A helical glutamine, hydrogen-bonded to the backbone of the starting antibody's CDR-H3 loop, marked the site on the target, a bacterial Nudix hydrolase domain-containing protein. Nothing was tested in an assay; all structures and effects on binding were model predictions.

Target sequence: MRCLFTMDTKDYPKDGKRIVRPSTRSIIIKENRLALVYSQKYHYYKFPGGGIEAQEDPKSALIRETLEETGLAVIPTSIREYGYVHRIQKGEPEGIFIQDNYYYFCETRQGVGGTHLDDYEEAEGFTLAFVTSEEALQENQLKDHASADPLMIQRESRVMNLLVAEGYLDKKR

Starting antibody Fv: VH: EVQLVESGGGLIQPGGSLRLSCAASGLTVSRQLMSWVRQAPGKGLEWVSVITPRGIIYYADSVKGRFTISRDNSKNTLYLQMNSLRAEDTAVYYCARTLLGYLSWGQGTLVTVSS VL: DIQMTQSPSSLSASVGDRVTITCQASQDIGLFLNWYQQKPGKAPKLLIYDADILHTGVPSRFSGSGSGTDFTFTISSLQPEDIATYYCQQNYSNDWTFGQGTRLEIK

Backbone model:
């Protein structure tokens, strides 16, 4: 899978303990709109997805996280690799945090099922939205996201812009 | 193609008022993060004000209380109402659209505040 | 209010030279930094956004690097048409502030 870009803050000791958290993200395009998760509390859009669990393969994580966050059922045979983003920064409370986010194109079955949000997702008011790339990018660039992770929002926005630049989405001017 | 055309600049005495306009084409002003940025003659760029798609407004401290940013969605136009003008407000005023955290600029309109 | 400090304030270089301009933020701004070029009598033009991403149509001799508080803008081989004033700008906060500018001239 190709590296889309790297986000390296260089704010950590090079010999620090490494904490690695791989994650998957679903790219679902319907009629030139992205299926995204919107945070009602913090006003940002992100691709559906989340952490790959220790004994979980990436496709299973993609299907599970997309269903839990959005109610969309991914068609497993439709999953295609797009690329990954390498993120490396200062860990909390210390050390080096490394997160690779793997992005996959996928298709979904008709209809929207129920969600299964964890406590923080429910508190943020995560909801499914189908929006143009411009709508998502305009929302994400606003700096009213409170305590939401600004590098995560920047990452998601750069991936959306790459999809447009590579012709997967049409801005319609 | 996106175009931003500023107008309404001119010569005004200190304490006076002036309203700048920015006519937009190729974008919908109400759906954009829209800004005013100014540049005094021979000086650097200074951000003045921004209005978000949701209508949230921010001002630079140097203009707060004197300047008002607004928009008219039916005319697809951004405005800057400048009251209590001072000599240090003399500048070219640019209208700008922000996307991906960077500015796309108009050509500017000159405001000169001089007695 | 985030202060942006550029160095140098002005610079003379010969065609073909490598040119480097620095920008320092008063606080950690992550990767939220842009670089603009402004020629006399013209509006500023975006060159680089998010610290190191080259804007569409910008020649590859332009580059950016850095994170946190220290950022660098580089022209790998100066061309005559690169005579301009260069500005950094933070977009970490909603009150986007600019550096004071660096005027670049040909020797």
């Amino acid at each position: 899978m190709r590296c889309l870009f790297t986000m390296d803050t260089k704010d950590y000791p090079k010999d620090g303990k490494r904490i690695v958290r791989p994650s998957t993200r679903s790219i679902i395009i319907k009629e030139n709109r992205l299926a995204l998760v919107y945070s009602q509390k913090y006003h940002y859009y992100k691709f559906p997805g989340g952490g790959i669990e220790a004994q979980e393969d990436p496709k299973s994580a993609l299907i599970r996280e997309t269903l839990e966050e959005t109610g969309l059922a991914v068609i497993p045979t439709s999953i295609r690799e797009y690329g990954y983003v390498h993120r490396i920064q200062k860990g909390e409370p210390e050390g080096i945090f490394i997160q690779d986010n793997y992005y996959y194109f996928c298709e979904t079955r008709q209809g929207v099922g129920g969600t299964h949000l964890d406590d923080y997702e429910e508190a943020e008011g995560f909801t499914l939205a189908f929006v143009t790339s411009e709508e998502a990018l305009q929302e994400n660039q606003l700096k009213d996201h409170a305590s939401a992770d600004p590098l995560m929002i920047q990452r998601e926005s750069r991936v959306m812009n790459l999809l447009v630049a590579e012709g997967y989405l049409d801005k319609k001017r | 193609e996106v175009q931003l055309v500023e107008s309404g600049g001119g010569l005004i005495q200190p304490g006076g008022s002036l309203r700048l306009s920015c006519a937009a084409s190729g974008l919908t002003v109400s759906r954009q993060l829209m800004s005013w940025v100014r540049q005094a003659p021979g000086k650097g760029l200074e951000w003045v004000s921004v209005i978000t798609p949701r209508g949230i407004i921010y001002y630079a401290d140097s203009v707060k209380g004197r300047f008002t940013i607004s928009r008219d969605n039916s005319k697809n136009t951004l405005y800057l109402q400048m009251n209590s003008l001072r000599a240090e407000d003399t500048a070219v005023y640019y209208c700008a659209r922000t996307l991906l955290g960077y500015l796309s600029w108009g050509q500017g309109t000159l405001v000169t505040v001089s007695s | 209010d985030i202060q942006m400090t550029q160095s140098p304030s002005s610079l003379s270089a010969s065609v073909g030279d490598r040119v480097t301009i620095t920008c320092q933020a008063s606080q950690d701004i992550g990767l939220f930094l842009n670089w603009y070029q402004q020629k006399p009598g013209k509006a500023p033009k975006l060159l680089i956004y998010d610290a190191d991403i080259l804007h569409t149509g910008v020649p590859s001799r332009f580059s950016g690097s850095g994170s946190g508080t220290d950022f660098t803008f580089t022209i790998s081989s100066l061309q005559p048409e690169d005579i301009a004033t260069y500005y950094c700008q933070q977009n970490y906060s909603n009150d986007w502030t600019f550096g004071q500018g660096t005027r670049l001239e040909i020797k």

Numbering was sequential along each chain, making this glutamine target Q141. Each candidate was built on the running best, initially the starting Fv, and compared with it.

Candidate 1 combined heavy-chain R54->K with light-chain L31->N and Y49->W. R54, in CDR-H2, had rested on target H43 and formed salt bridges with E139 and D144. L31, in CDR-L1, had covered target M7 and L151, while framework Y49 grazed target N161. The candidate scored below the start and was dropped. It could not be placed reliably on the target, though a shorter cation or the loss of a hydrophobic contact may have contributed.

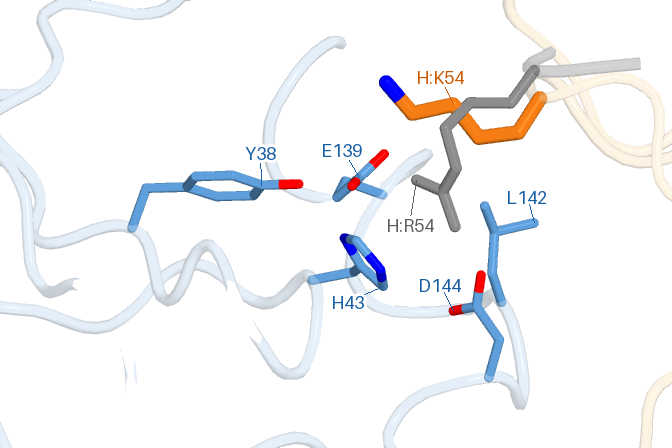
Heavy-chain R54->K overlaid on the earlier pose, with the old side chain gray, the new one orange and target Y38, H43, E139, L142 and D144 blue. Throughout, dashed lines are the polar contacts of just the one model drawn; the text goes by what most predictions agree on, which may be fewer bonds.

Candidate 2 carried heavy-chain T98->N and L100->M in CDR-H3 and light-chain Y92->Q in CDR-L3. T98 had made backbone hydrogen bonds to target Q138 and Q141. L100 had bonded likewise to Q141 while lying against target L137, S157 and N161, and Y92 had brushed target K143. This combination underperformed in silico and was discarded. No dependable pose emerged to show which change was responsible.

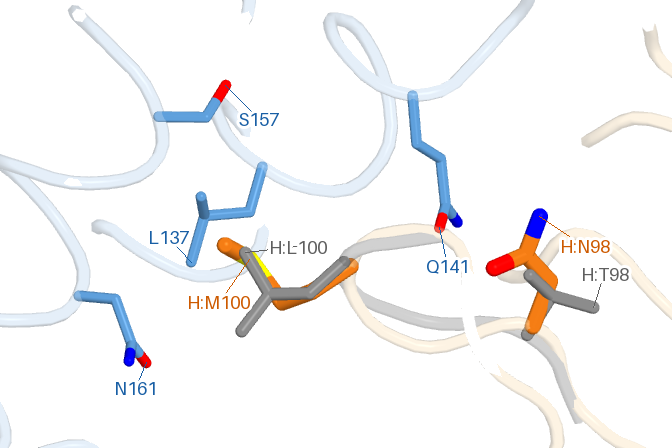
Heavy-chain T98->N and L100->M overlaid on the earlier pose, beside target L137, Q141, S157 and N161.

Candidate 3 made heavy-chain T98->S alone, at the threonine whose backbone bonded to target Q138 and Q141. It was predicted to bind far better and became the running best. Serine kept those bonds and added a hydrogen bond to Q141, and heavy-chain P53 settled against Q138. Removing the methyl group probably let the hydroxyl turn toward Q141.

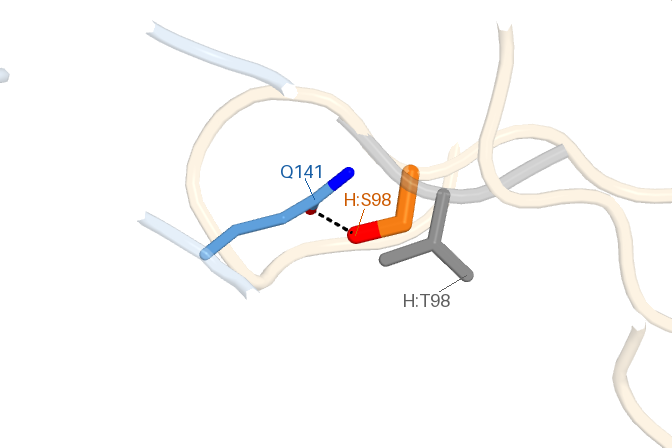
Heavy-chain T98->S beside target Q141.

Candidate 4 introduced heavy-chain R31->K in CDR-H1, where the arginine now only skimmed target E135 and Q138. It scored about level with the running best and was not kept. Lysine grazed Q138, and the heavy-chain P53 contact with that residue disappeared. Exchanging cations at so loosely engaged a position apparently mattered little.

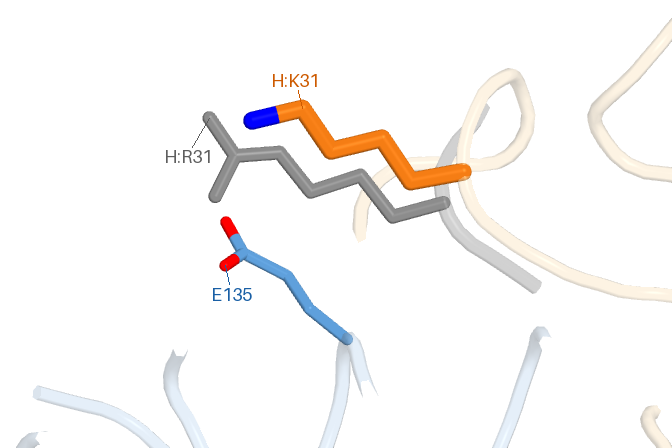
Heavy-chain R31->K beside target E135.

In candidate 5, heavy-chain Q32->L replaced a CDR-H1 glutamine that hydrogen-bonded to target E134 and Q138 and leaned on the latter. The result was a far poorer predicted binder and was set aside. Its pose was uncertain, but a leucine side chain cannot form hydrogen bonds and likely left these polar partners unsatisfied.

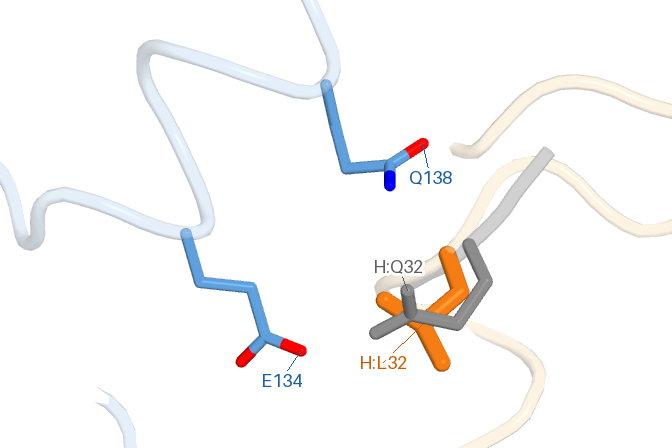
Heavy-chain Q32->L beside target E134 and Q138.

Candidate 6 made heavy-chain G101->T at a CDR-H3 glycine whose backbone bonded to target Q141. It scored far below the running best, so glycine stayed. No reliable complex was obtained. A side chain here may have crowded the loop or disfavored a backbone conformation readily available to glycine.

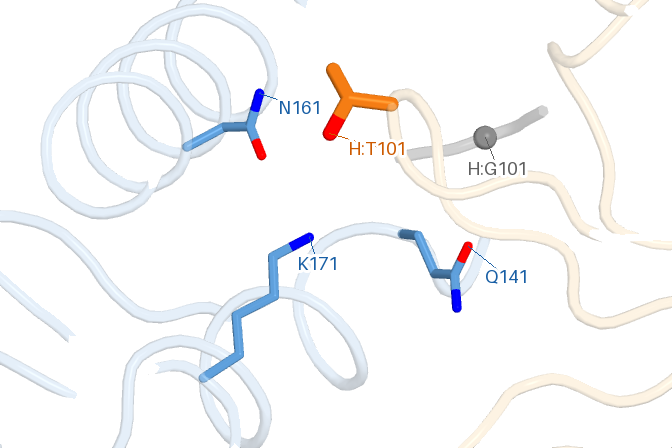
Heavy-chain G101->T overlaid on the earlier pose, beside target Q141, N161 and K171.

Candidate 7 carried heavy-chain L99->N. This CDR-H3 leucine had nestled against target L137, Q138 and K171, with a backbone bond to Q141. The candidate was predicted to bind far worse and was dropped. Its placement was unresolved, but asparagine presumably lacked the nonpolar surface needed to cover L137 and the aliphatic parts of its neighbors.

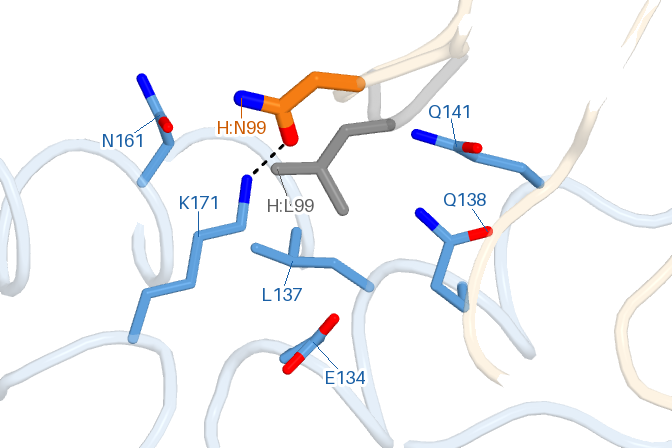
Heavy-chain L99->N among target E134, L137, Q138, Q141, N161 and K171.

Candidate 8 joined heavy-chain G26->A and G101->E to light-chain Y92->N. G26, in CDR-H1, and Y92 had lightly touched target K172 and K143, respectively, and G101 had bonded to target Q141. The set underperformed in silico by a wide margin and was rejected. It gave no trustworthy pose. Losing G101 was a plausible cause, given candidate 6, although the changes were not separated.

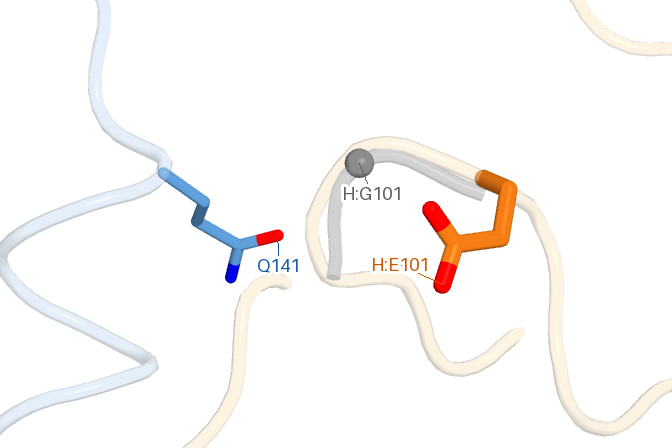
Heavy-chain G101->E overlaid on the earlier pose, beside target Q141.

Candidate 9 shortened side chains through heavy-chain Q32->N and T52->S and light-chain I53->V. Q32 had bonded to target E134 and Q138, T52 in CDR-H2 had contacted target L142, and I53 in CDR-L2 had rested on target R158. It outperformed the running best in silico, and all three changes were carried forward. N32 still bonded to Q138, whereas S52 and V53 only grazed their partners. Heavy-chain I56 and Y58 closed onto L142 and heavy-chain R54 onto target E139, while heavy-chain P53 and L99 drew away from Q138. The smaller residues may together have let the interface reseat.

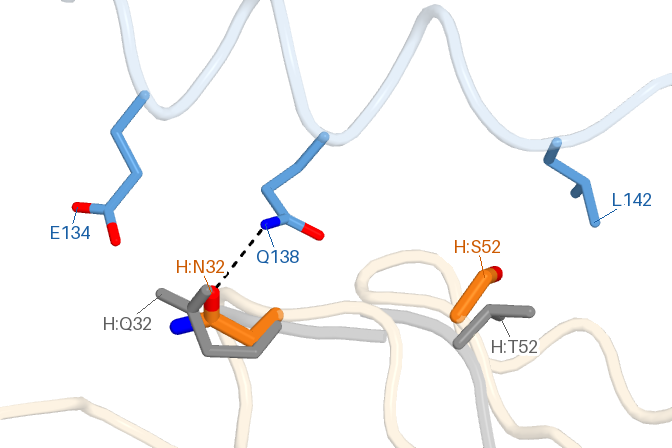
Heavy-chain Q32->N and T52->S beside target E134, Q138 and L142.

Candidate 10 comprised heavy-chain N32->H, P53->Y and L100->N. N32 had bonded to target Q138, which P53 in CDR-H2 just reached, and L100 had contacted target S157 and N161 while its backbone bonded to Q141. It scored far below the running best and was discarded. H32 kept the Q138 bond and met target E134, Y53 lay against target E139, and N100 bonded to N161 but lost the leucine's packing and Q141 bond. Those losses may have outweighed the new contacts, though no change was isolated.

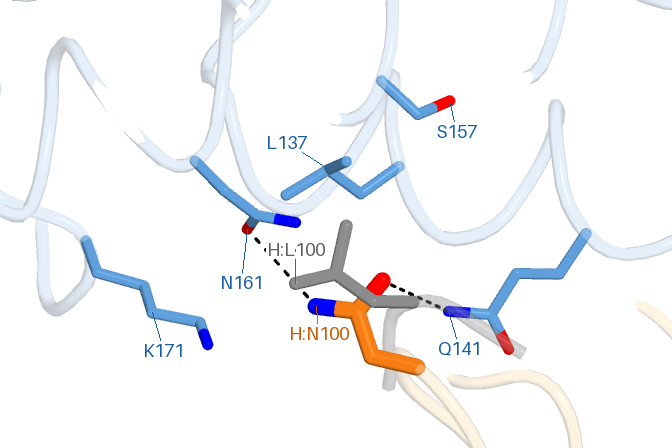
Heavy-chain L100->N among target L137, Q141, S157, N161 and K171.

Candidate 11 made light-chain G30->L at a CDR-L1 position without persistent target contact. It was a better predicted binder and became the running best. Leucine reached target P150 and L151, probably extending the hydrophobic patch already covered by light-chain L31 and F32.

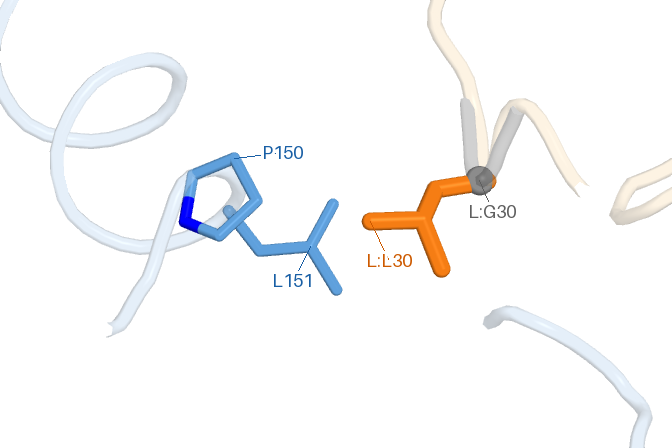
Light-chain G30->L beside target P150 and L151.

Candidate 12 combined heavy-chain R31->K and L103->Q with light-chain H55->Q. R31 had brushed target Q138, while L103 in CDR-H3 and H55 in CDR-L2 had no lasting contact. The candidate scored above the running best and replaced it. K31 made a backbone bond to Q138, and neither glutamine engaged the target. Heavy-chain R54 and R97 gained salt bridges to target D144 and E134, respectively, and heavy-chain L33 met Q138, although heavy-chain N32 and S98 lost hydrogen bonds. Since R31->K alone had been neutral earlier, the benefit may have come indirectly, through shifts in the loops.

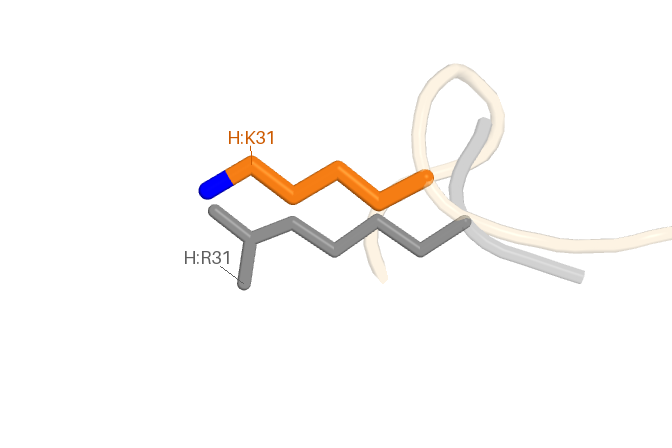
Heavy-chain R31->K, with no target residue near enough to draw.

In candidate 13, light-chain S93->A removed a CDR-L3 hydroxyl from a residue in marginal contact with target K143. Predicted binding was essentially unchanged, and serine was retained. Alanine made no steady contact, and gains and losses elsewhere appeared to cancel, as when heavy-chain Y102 replaced light-chain Y49 in bonding to target N161.

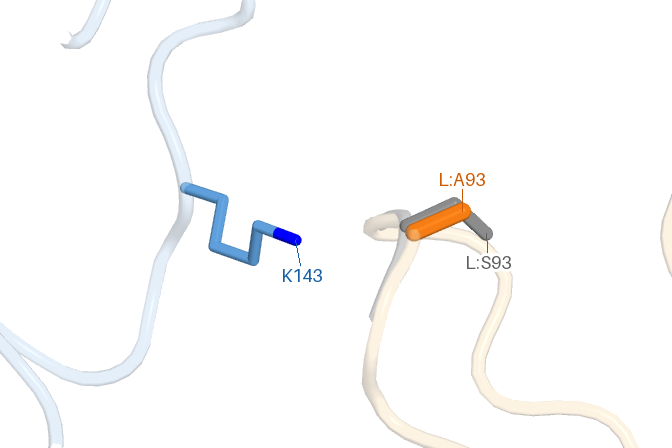
Light-chain S93->A beside target K143.

Candidate 14 placed heavy-chain I56->P in CDR-H2, where isoleucine by then only skimmed target L142. It scored on a par with the running best and was not adopted. Proline did not engage the target, suggesting that the light contact had been dispensable.

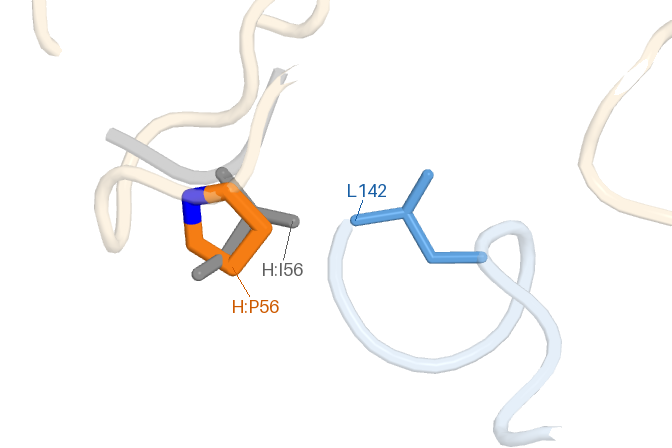
Heavy-chain I56->P beside target L142.

Candidate 15 altered CDR-H3 with heavy-chain R97->A, L100->F and Y102->F. R97 had formed a salt bridge with target E134, L100 had touched and bonded to target Q141, and Y102 had lain against target E134, L137 and K171. It was predicted to bind about equally well, leaving the running best in place. A97 and F102 lost steady contact, but F100 spread over target L137, S157, R158 and N161, and heavy-chain N32 and S98 regained hydrogen bonds. These gains may have offset the losses.

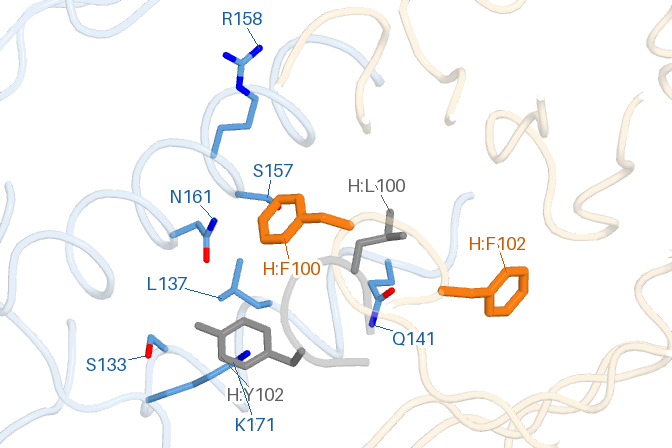
Heavy-chain L100->F and Y102->F among target S133, L137, Q141, S157, R158, N161 and K171.

The overall best was candidate 12, a far better predicted binder than the start, with a confidently modelled interface. It carried heavy-chain R31->K, Q32->N, T52->S, T98->S and L103->Q, and light-chain G30->L, I53->V and H55->Q.

Final antibody Fv: VH: EVQLVESGGGLIQPGGSLRLSCAASGLTVSKNLMSWVRQAPGKGLEWVSVISPRGIIYYADSVKGRFTISRDNSKNTLYLQMNSLRAEDTAVYYCARSLLGYQSWGQGTLVTVSS VL: DIQMTQSPSSLSASVGDRVTITCQASQDILLFLNWYQQKPGKAPKLLIYDADVLQTGVPSRFSGSGSGTDFTFTISSLQPEDIATYYCQQNYSNDWTFGQGTRLEIK

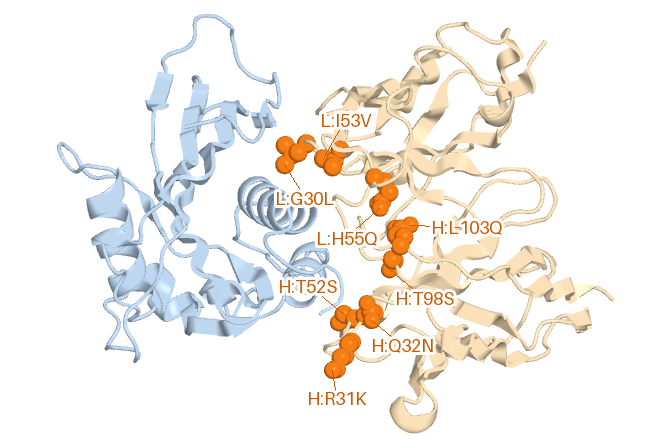
The whole final complex, with the target pale blue, the binder pale orange and side chains that differ from the start as orange spheres.

The predictions favored a binder that met target Q138 and Q141 with backbone hydrogen bonds from CDR-H1 and CDR-H3. On the heavy chain, this meant serine at 98, leucine at 99 against target L137, glycine at 101, a polar amide at 32 and probably a large hydrophobic residue at 100. Heavy-chain L33 and Y58 and light-chain W96 covered target L142, while heavy-chain R54 paired with target E139 and D144. Heavy-chain R97 paired with target E134 but was replaceable in combination.

On the light chain, the predictions favored hydrophobic residues at 30 to 32 over target M7, P150 and L151, with D50 and D52 facing target Q154 and R158. Heavy-chain 31 and 56 and light-chain 93 tolerated the changes tried. The clearest things to avoid, for predicted binding, were leucine at heavy-chain 32, a small polar residue at heavy-chain 99 and replacement of the glycine at heavy-chain 101.